# A minibinder for a thioredoxin domain-containing protein

The target is a thioredoxin domain-containing protein from Pseudomonadota.

Target sequence: MPEIVVSDLSQLETAINESPAVLAYFSGPNCNVCKVVKPKILELLKSQFPQMDLYYVDCDALPQAASQYGVLSIPAVALFFDRKETKRLVRTFSIGELEQAISRPYELLFTD

Starting binder sequence: NREERRQEVTAAVGRVAMPIYDRLRAALEEAGLSRDEILAILGEYYLEVSRIFDELDAIFDAQ

Predicted starting complex, target first:
């Protein structure tokens, strides 16, 4: 599925409370690394984790969302499964690290 | 090398910034501010920390 651009903090809070699996991607329009990383995350989700959506957070527009989740630098990924944050990765992480962080909880949630 | 040094410096700044964030949040909660007031103040803290990281990246990119 495509990315969901978060328009306000309550939308992100609702998604975390109502969706079984959320990837919150904390980014900004002036972050060149963030722009390179985002399509790689989207391809990973499309190819291996299709029941998990990316929630894109522009931290310049929504600094209160960064504050709510204690994000102080970007890019950052926070993973939520069954309403609980299971992992976060900040600034310097690989797609392989992200894949490993998603695999086990995703498998537990979406396979019998 | 230069990229390892960038990563070390940015990690060091993060190690300082996070405890300050935690202490600031706790102090604002103790003062009785509402959630929205606290998040607005901490949002300003995020923006300042973000500017520090932008400046560090610019310094390392200028070489």
């Amino acid at each position: 599925m495509p990315e969901i651009v978060v328009s306000d903090l309550s939308q992100l809070e609702t998604a975390i409370n109502e969706s079984p699996a959320v990837l919150a991607y904390f980014s900004g329009p002036n972050c060149n690394v963030c722009k390179v990383v985002k399509p790689k995350i989207l391809e990973l989700l499309k190819s291996q984790f299709p029941q998990m959506d990316l929630y894109y957070v522009d931290c310049d527009a929504l600094p209160q969302a960064a504050s709510q989740y204690g994000v102080l630098s970007i890019p950052a990924v926070a993973l939520f499964f069954d309403r609980k944050e299971t992992k976060r990765l900040v600034r310097t992480f690989s797609i392989g690290e992200l894949e490993q962080a998603i695999s086990r909880p995703y498998e537990l949630l979406f396979t019998d | 090398n230069r990229e390892e040094r960038r990563q070390e410096v940015t990690a060091a700044v993060g190690r300082v910034a996070m405890p300050i964030y935690d202490r600031l949040r706790a102090a604002l909660e103790e003062a009785g501010l509402s959630r929205d007031e606290i998040l607005a103040i901490l949002g300003e803290y995020y923006l300042e920390v973000s500017r520090i990281f932008d400046e560090l990246d610019a310094i390392f990119d200028a070489q």

Every structure and binding outcome described here is a computed prediction, and none has been measured.

## The binder's two helices at target L72

We begin with Q7W, Y21F and Y45L together, and this variant comes out far behind the starting design in the prediction. In the starting binder, Q7 rests against target T92 and Y45 against target L72. Y21 lies on target S67, G70 and L72 and hydrogen-bonds to the S67 backbone. Phenylalanine lacks the hydroxyl for that bond, but the variant has no reliable placement on the target, and we cannot single out a mutation. The starting design remains the incumbent, our best so far.

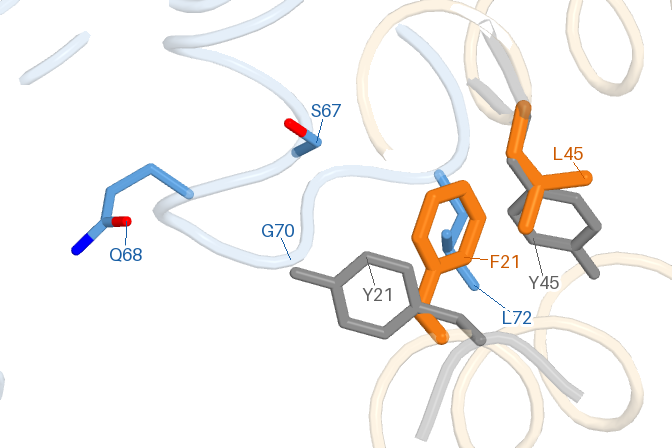
Y21F and Y45L near target S67, Q68, G70 and L72, with old side chains in gray, new ones in orange and target residues in blue. Here and below, any dashes link polar atoms that lie close in one sampled model; the description keeps to bonds found in a majority of the models.

The next variant combines A17D, R25Q and Y46N, and it ranks far worse. Binder A17 only grazes target L72, R25 lightly brushes target S67 and Q68, and Y46 covers target C59, A66 and L72. Putting a charge and a polar amide beside a leucine could be costly. With no dependable model of the new complex, that remains a guess.

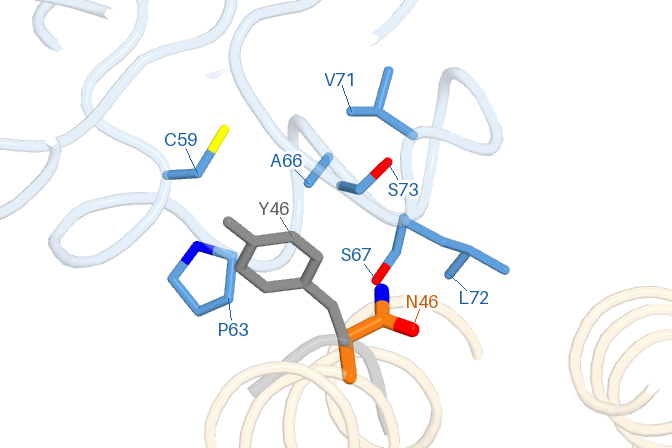
Y46N, with the variant overlaid on the earlier pose, near target C59, A66 and L72.

## Helix 2 along the target's P63–Q68 stretch

L47N alone puts the design far behind in the prediction. Binder L47, on helix 2, sits against target P63, a pairing of two nonpolar side chains. Asparagine is shorter, polar and less suited to a helix, so it may weaken both the contact and its support. The prediction cannot settle on where this variant sits.

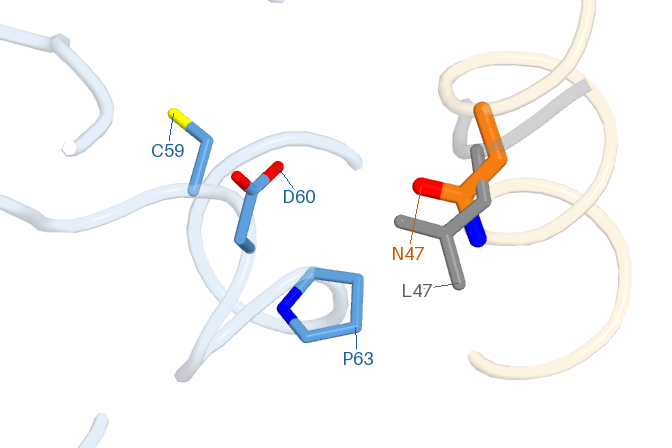
L47N beside target C59, D60 and P63.

With R35W, Y46T and D57E, the design ranks far worse. In the incumbent, binder R35 forms a salt bridge with target E13, and binder D57 forms one with target R91. Tryptophan cannot keep the first, glutamate keeps the charge for the second but adds length, and threonine replaces the ring that covers target C59, A66 and L72. No trustworthy pose emerges to tell us which matters.

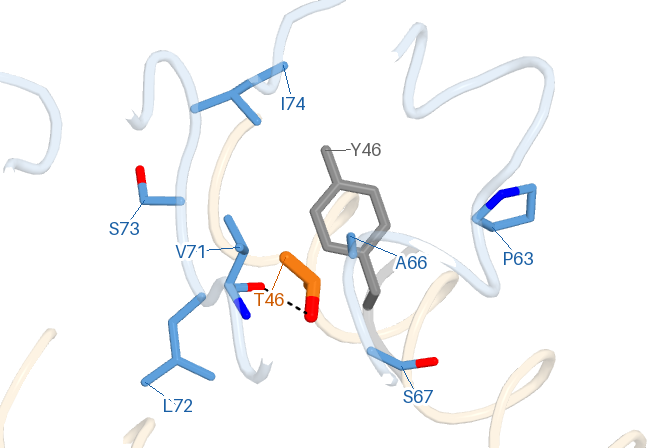
Y46T near target A66, S67, V71 and L72.

Now take G43A, which ranks worse than the incumbent. Binder G43 makes a backbone hydrogen bond to target S67, so the two helices come close here. Alanine usually stabilizes a helix, but its methyl group may be hard to accommodate in this version of the interface. The variant's position is too uncertain to confirm that.

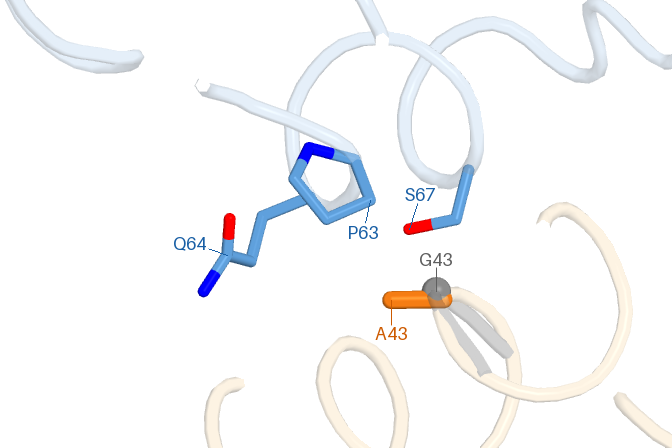
G43A facing target P63, Q64 and S67.

L39I comes out behind in the prediction. Binder L39 nestles against target S67 and Q68. Isoleucine has the same size and nonpolar character but branches closer to the backbone, so shape is a plausible explanation, although we have no credible pose to inspect. The starting design is still the incumbent.

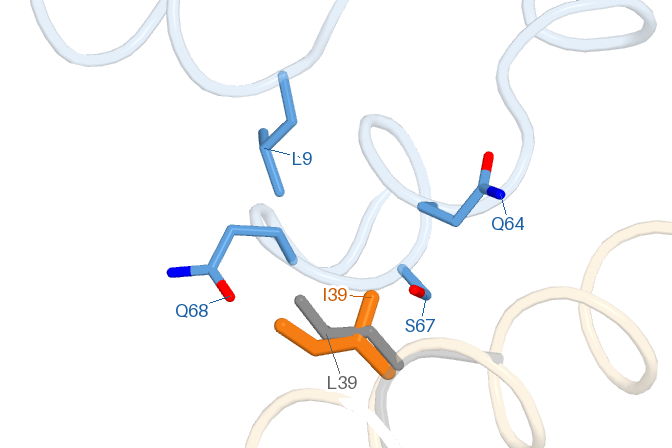
L39I among target L9, Q64, S67 and Q68.

Y46V comes out ahead in the prediction. Where tyrosine reaches target C59, A66 and L72, valine keeps only L72. Binder Y21 and Y45 also give up their contacts with L72, and L47 leaves target P63. In exchange, binder Y21 gains hydrogen bonds to the backbone of target Q68 and G70, and binder R25 gains one to the Q68 backbone.

We can infer that removing the bulky ring lets the binder settle differently, with helix 1 better placed for polar contacts. Y46V is carried forward in the new incumbent.

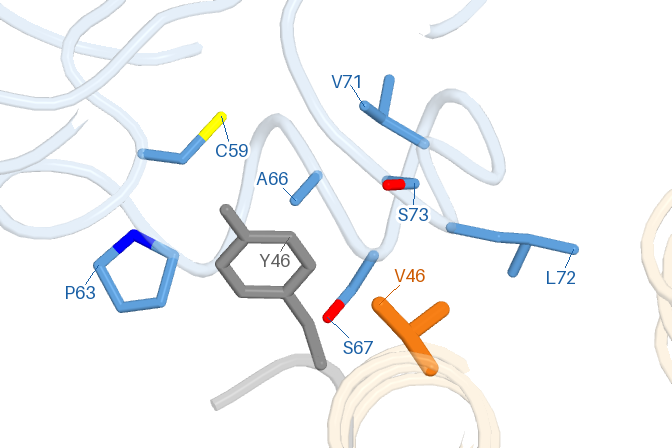
Y46V near target C59, A66, V71 and L72.

## The target's G70–S73 loop and its flanks

On that background, S50N ranks worse. Binder S50 just skims target L72, while asparagine reaches toward target C59, L72, S73 and I74 without engaging any of them firmly. An amide may be crowding a largely nonpolar patch with no hydrogen bond in return, but such faint contacts do not establish a cause.

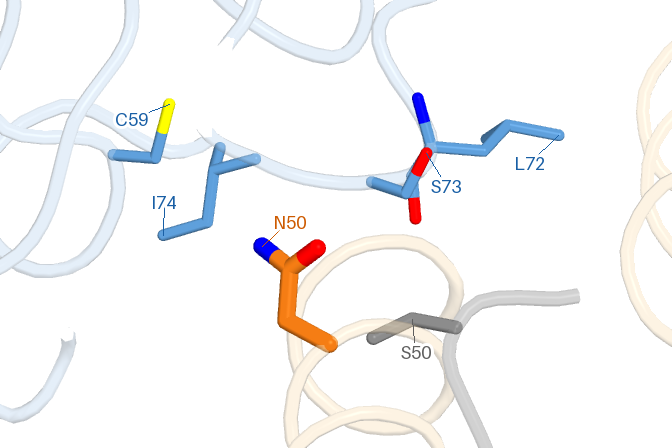
S50N near target C59, L72, S73 and I74.

F53H leaves the design far behind in the prediction. Binder F53 lies against target L72, S73 and R91, and the smaller, more polar histidine hardly reaches them. Elsewhere, binder Y21 and Y45 regain contact with L72 and V46 meets target A66, but Y21 loses its bond to the target Q68 backbone. In this setting, histidine appears to surrender packing without finding a polar partner.

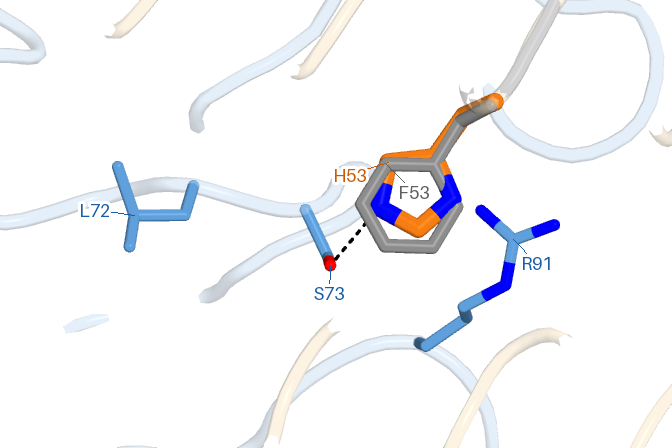
F53H near target L72, S73 and R91, with the old binder overlaid on the new pose.

The Y21H variant ranks worse. Binder Y21 hydrogen-bonds to the backbone of target S67, Q68 and G70. Histidine bonds only to S67, through both its backbone and its side chain, and leans on L72 instead of G70. Binder R25 gains a bond to the S67 backbone but loses one to Q68, and F53 slips off target R91. Despite added packing by binder Y45 and V46, the tyrosine's longer reach seems to serve this stretch of backbone better.

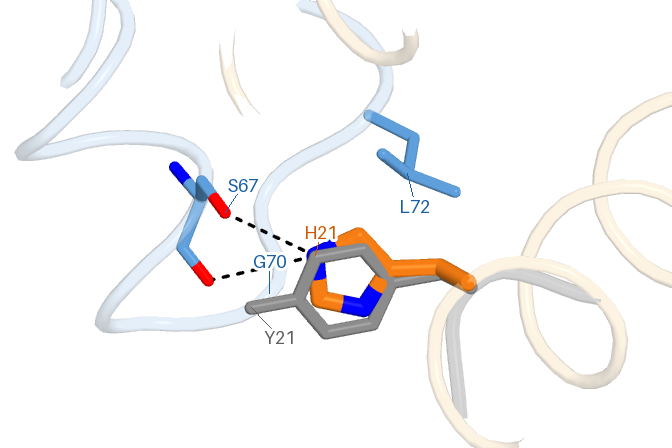
Y21H near target S67, G70 and L72, with the old binder overlaid on the new pose.

Together, R35N, L39A and F53M come out far behind in the prediction. Asparagine removes the charge that pairs with target E13. Alanine withdraws most of the side chain lying on target S67 and Q68, and methionine replaces the ring against target L72, S73 and R91 with a flexible chain. Any of these could hurt, and the variant cannot be placed with confidence.

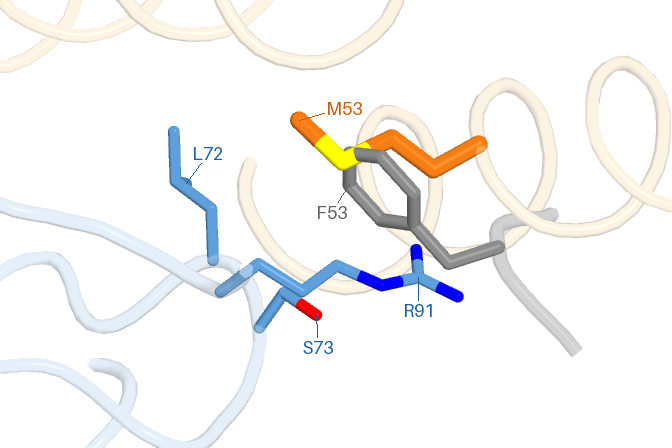
F53M beside target L72, S73 and R91.

For Y45K, the ranking is far worse. Binder Y45 makes only glancing contact with target L72 in the incumbent, and the lysine variant has no convincing pose, so the contacts do not explain a drop this large. Perhaps the ring supports the binder's own fold, or a charge is unwelcome near L72.

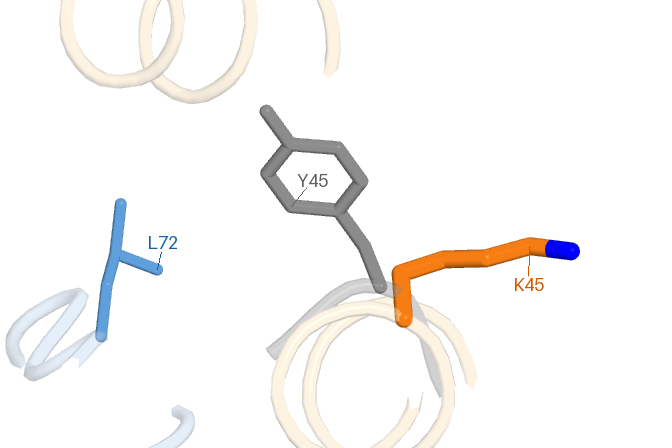
Y45K near target L72, with the variant overlaid on the earlier pose.

## Around target S67, V90 and R91

G43R ranks far worse. In the incumbent, binder G43 is only in light contact with target S67. Arginine reaches out to hydrogen-bond with the target P63 backbone, while binder R35 gains a bond to target Q68 and V46 contacts target A66. However, binder Y21 and R25 each lose a bond to Q68. The long side chain probably shifts the binder at the expense of helix 1. The incumbent still carries only Y46V.

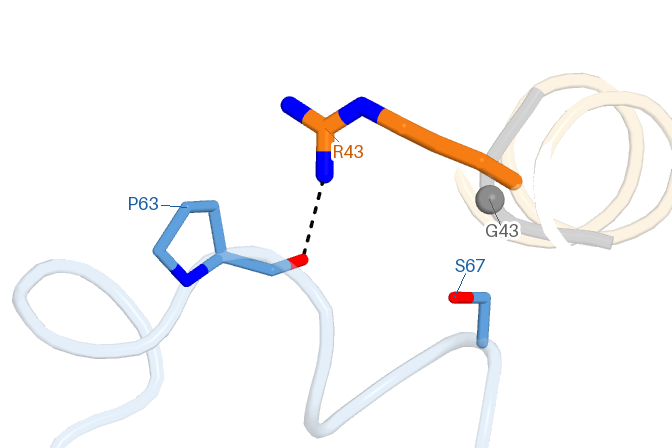
G43R near target P63 and S67.

With G14Q, the design comes out ahead in the prediction. Binder G14, on helix 1, has no lasting contact with the target, whereas glutamine reaches target V90 and rests against it. Glutamine also favors a helix more than glycine does, so both packing and helix stability may contribute. The incumbent now carries Y46V and G14Q.

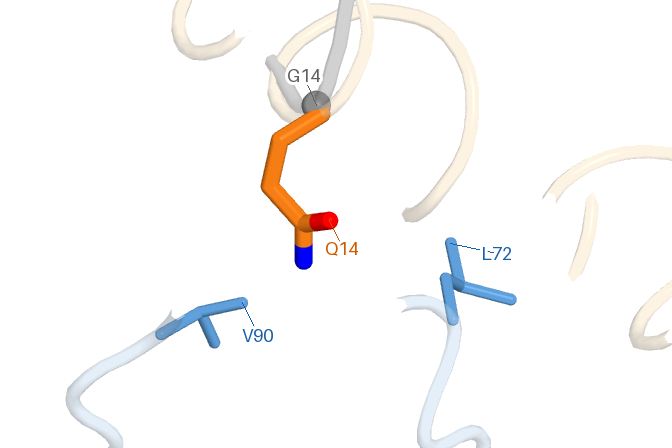
G14Q near target L72 and V90.

The combination of Q7S, R25E and V49L ranks far worse. Binder Q7 contacts target T92, V49 contacts target L72, and R25 hydrogen-bonds to both the backbone and side chain of target Q68. Glutamate cannot donate hydrogen bonds as arginine does, which makes it a reasonable suspect. But serine shortens one neighbor of the target and leucine enlarges another, and no reliable complex is available to separate their effects.

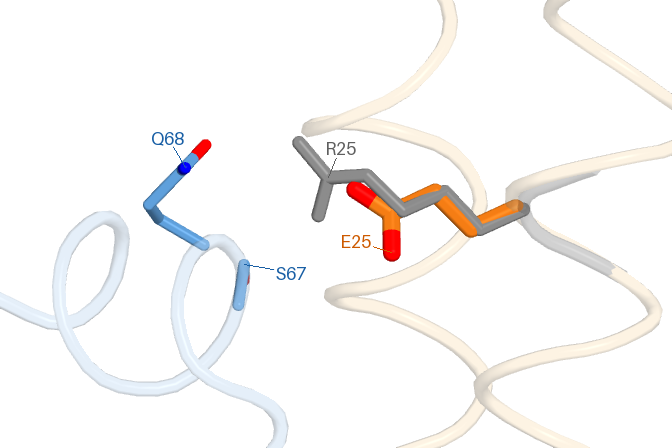
R25E near target S67 and Q68, with the variant overlaid on the earlier pose.

A variant with G43A, V46I and F53H comes out ahead in the prediction. Binder A43 keeps the backbone hydrogen bond that glycine makes to target S67 in the incumbent. I46 extends the valine's contact with target L72 to S67 and V71. H53 gives up L72, stays against target S73 and R91, and adds a hydrogen bond to S73. Elsewhere, binder L39 gains target Q64 and D54 forms a salt bridge with R91, while V49 leaves L72.

Notice that G43A and F53H each rank worse when made alone on earlier incumbents. Their effects seem to depend on their surroundings, perhaps including how residue 46 seats the helix. V46I is never tested alone, so the credit belongs to the combination, and all three mutations are kept.

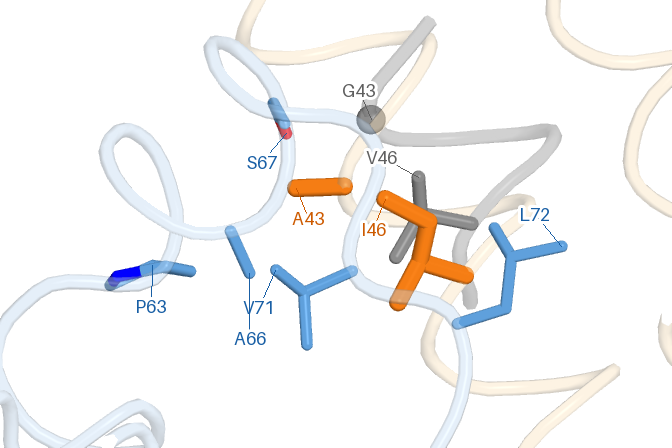
V46I and G43A near target P63, A66, S67, V71 and L72.

## What the target wants from a binder

That last variant is the best overall. It differs from the start by G14Q, G43A, Y46I and F53H, ranks far better, and has a confidently predicted interface.

Final binder sequence: NREERRQEVTAAVQRVAMPIYDRLRAALEEAGLSRDEILAILAEYILEVSRIHDELDAIFDAQ

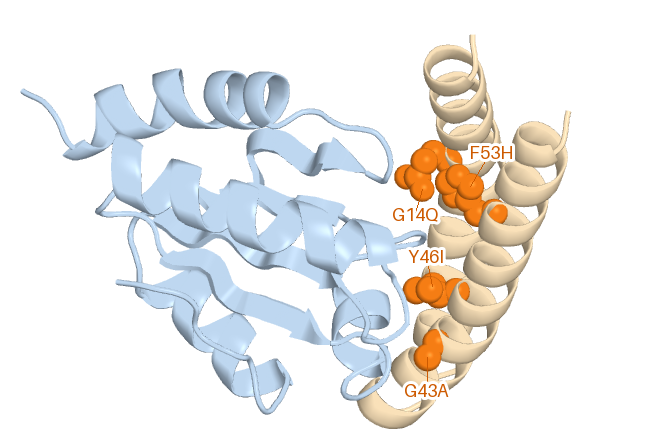
The whole final complex, with the target in pale blue, the binder in pale orange and side chains that differ from the start as orange spheres.

The predictions favor a nonpolar center against target S67, V71 and L72. Binder position 46 does well with a medium-sized, branched side chain: valine improves on tyrosine, and isoleucine features in the best design. Binder M18 covers target G70 and L72, while L39 and L42 lie along the target helix at S67. Position 43 appears to need a small residue, glycine or, in a suitable setting, alanine.

Around that center, the predictions favor well-placed hydrogen-bond donors. Binder Y21 reaches the backbone of target S67 and G70, and R25 holds Q68. H53 bonds to target S73, although histidine is favored only alongside A43 and I46. Glutamine is preferred to glycine at binder position 14, though T10 is the residue lying on target V90 in the final model. At the edges, the charges are complementary, with binder R35 meeting target E13, and binder D54 and D57 meeting target R91.

On the backgrounds tested, the predictions argue against arginine at binder position 43, histidine at 21, isoleucine at 39, lysine at 45, and asparagine at 47 or 50. Above all, they favor keeping helix 1 hydrogen-bonded to the target's S67–G70 stretch, since new contacts elsewhere repeatedly fail to make up for disturbing it.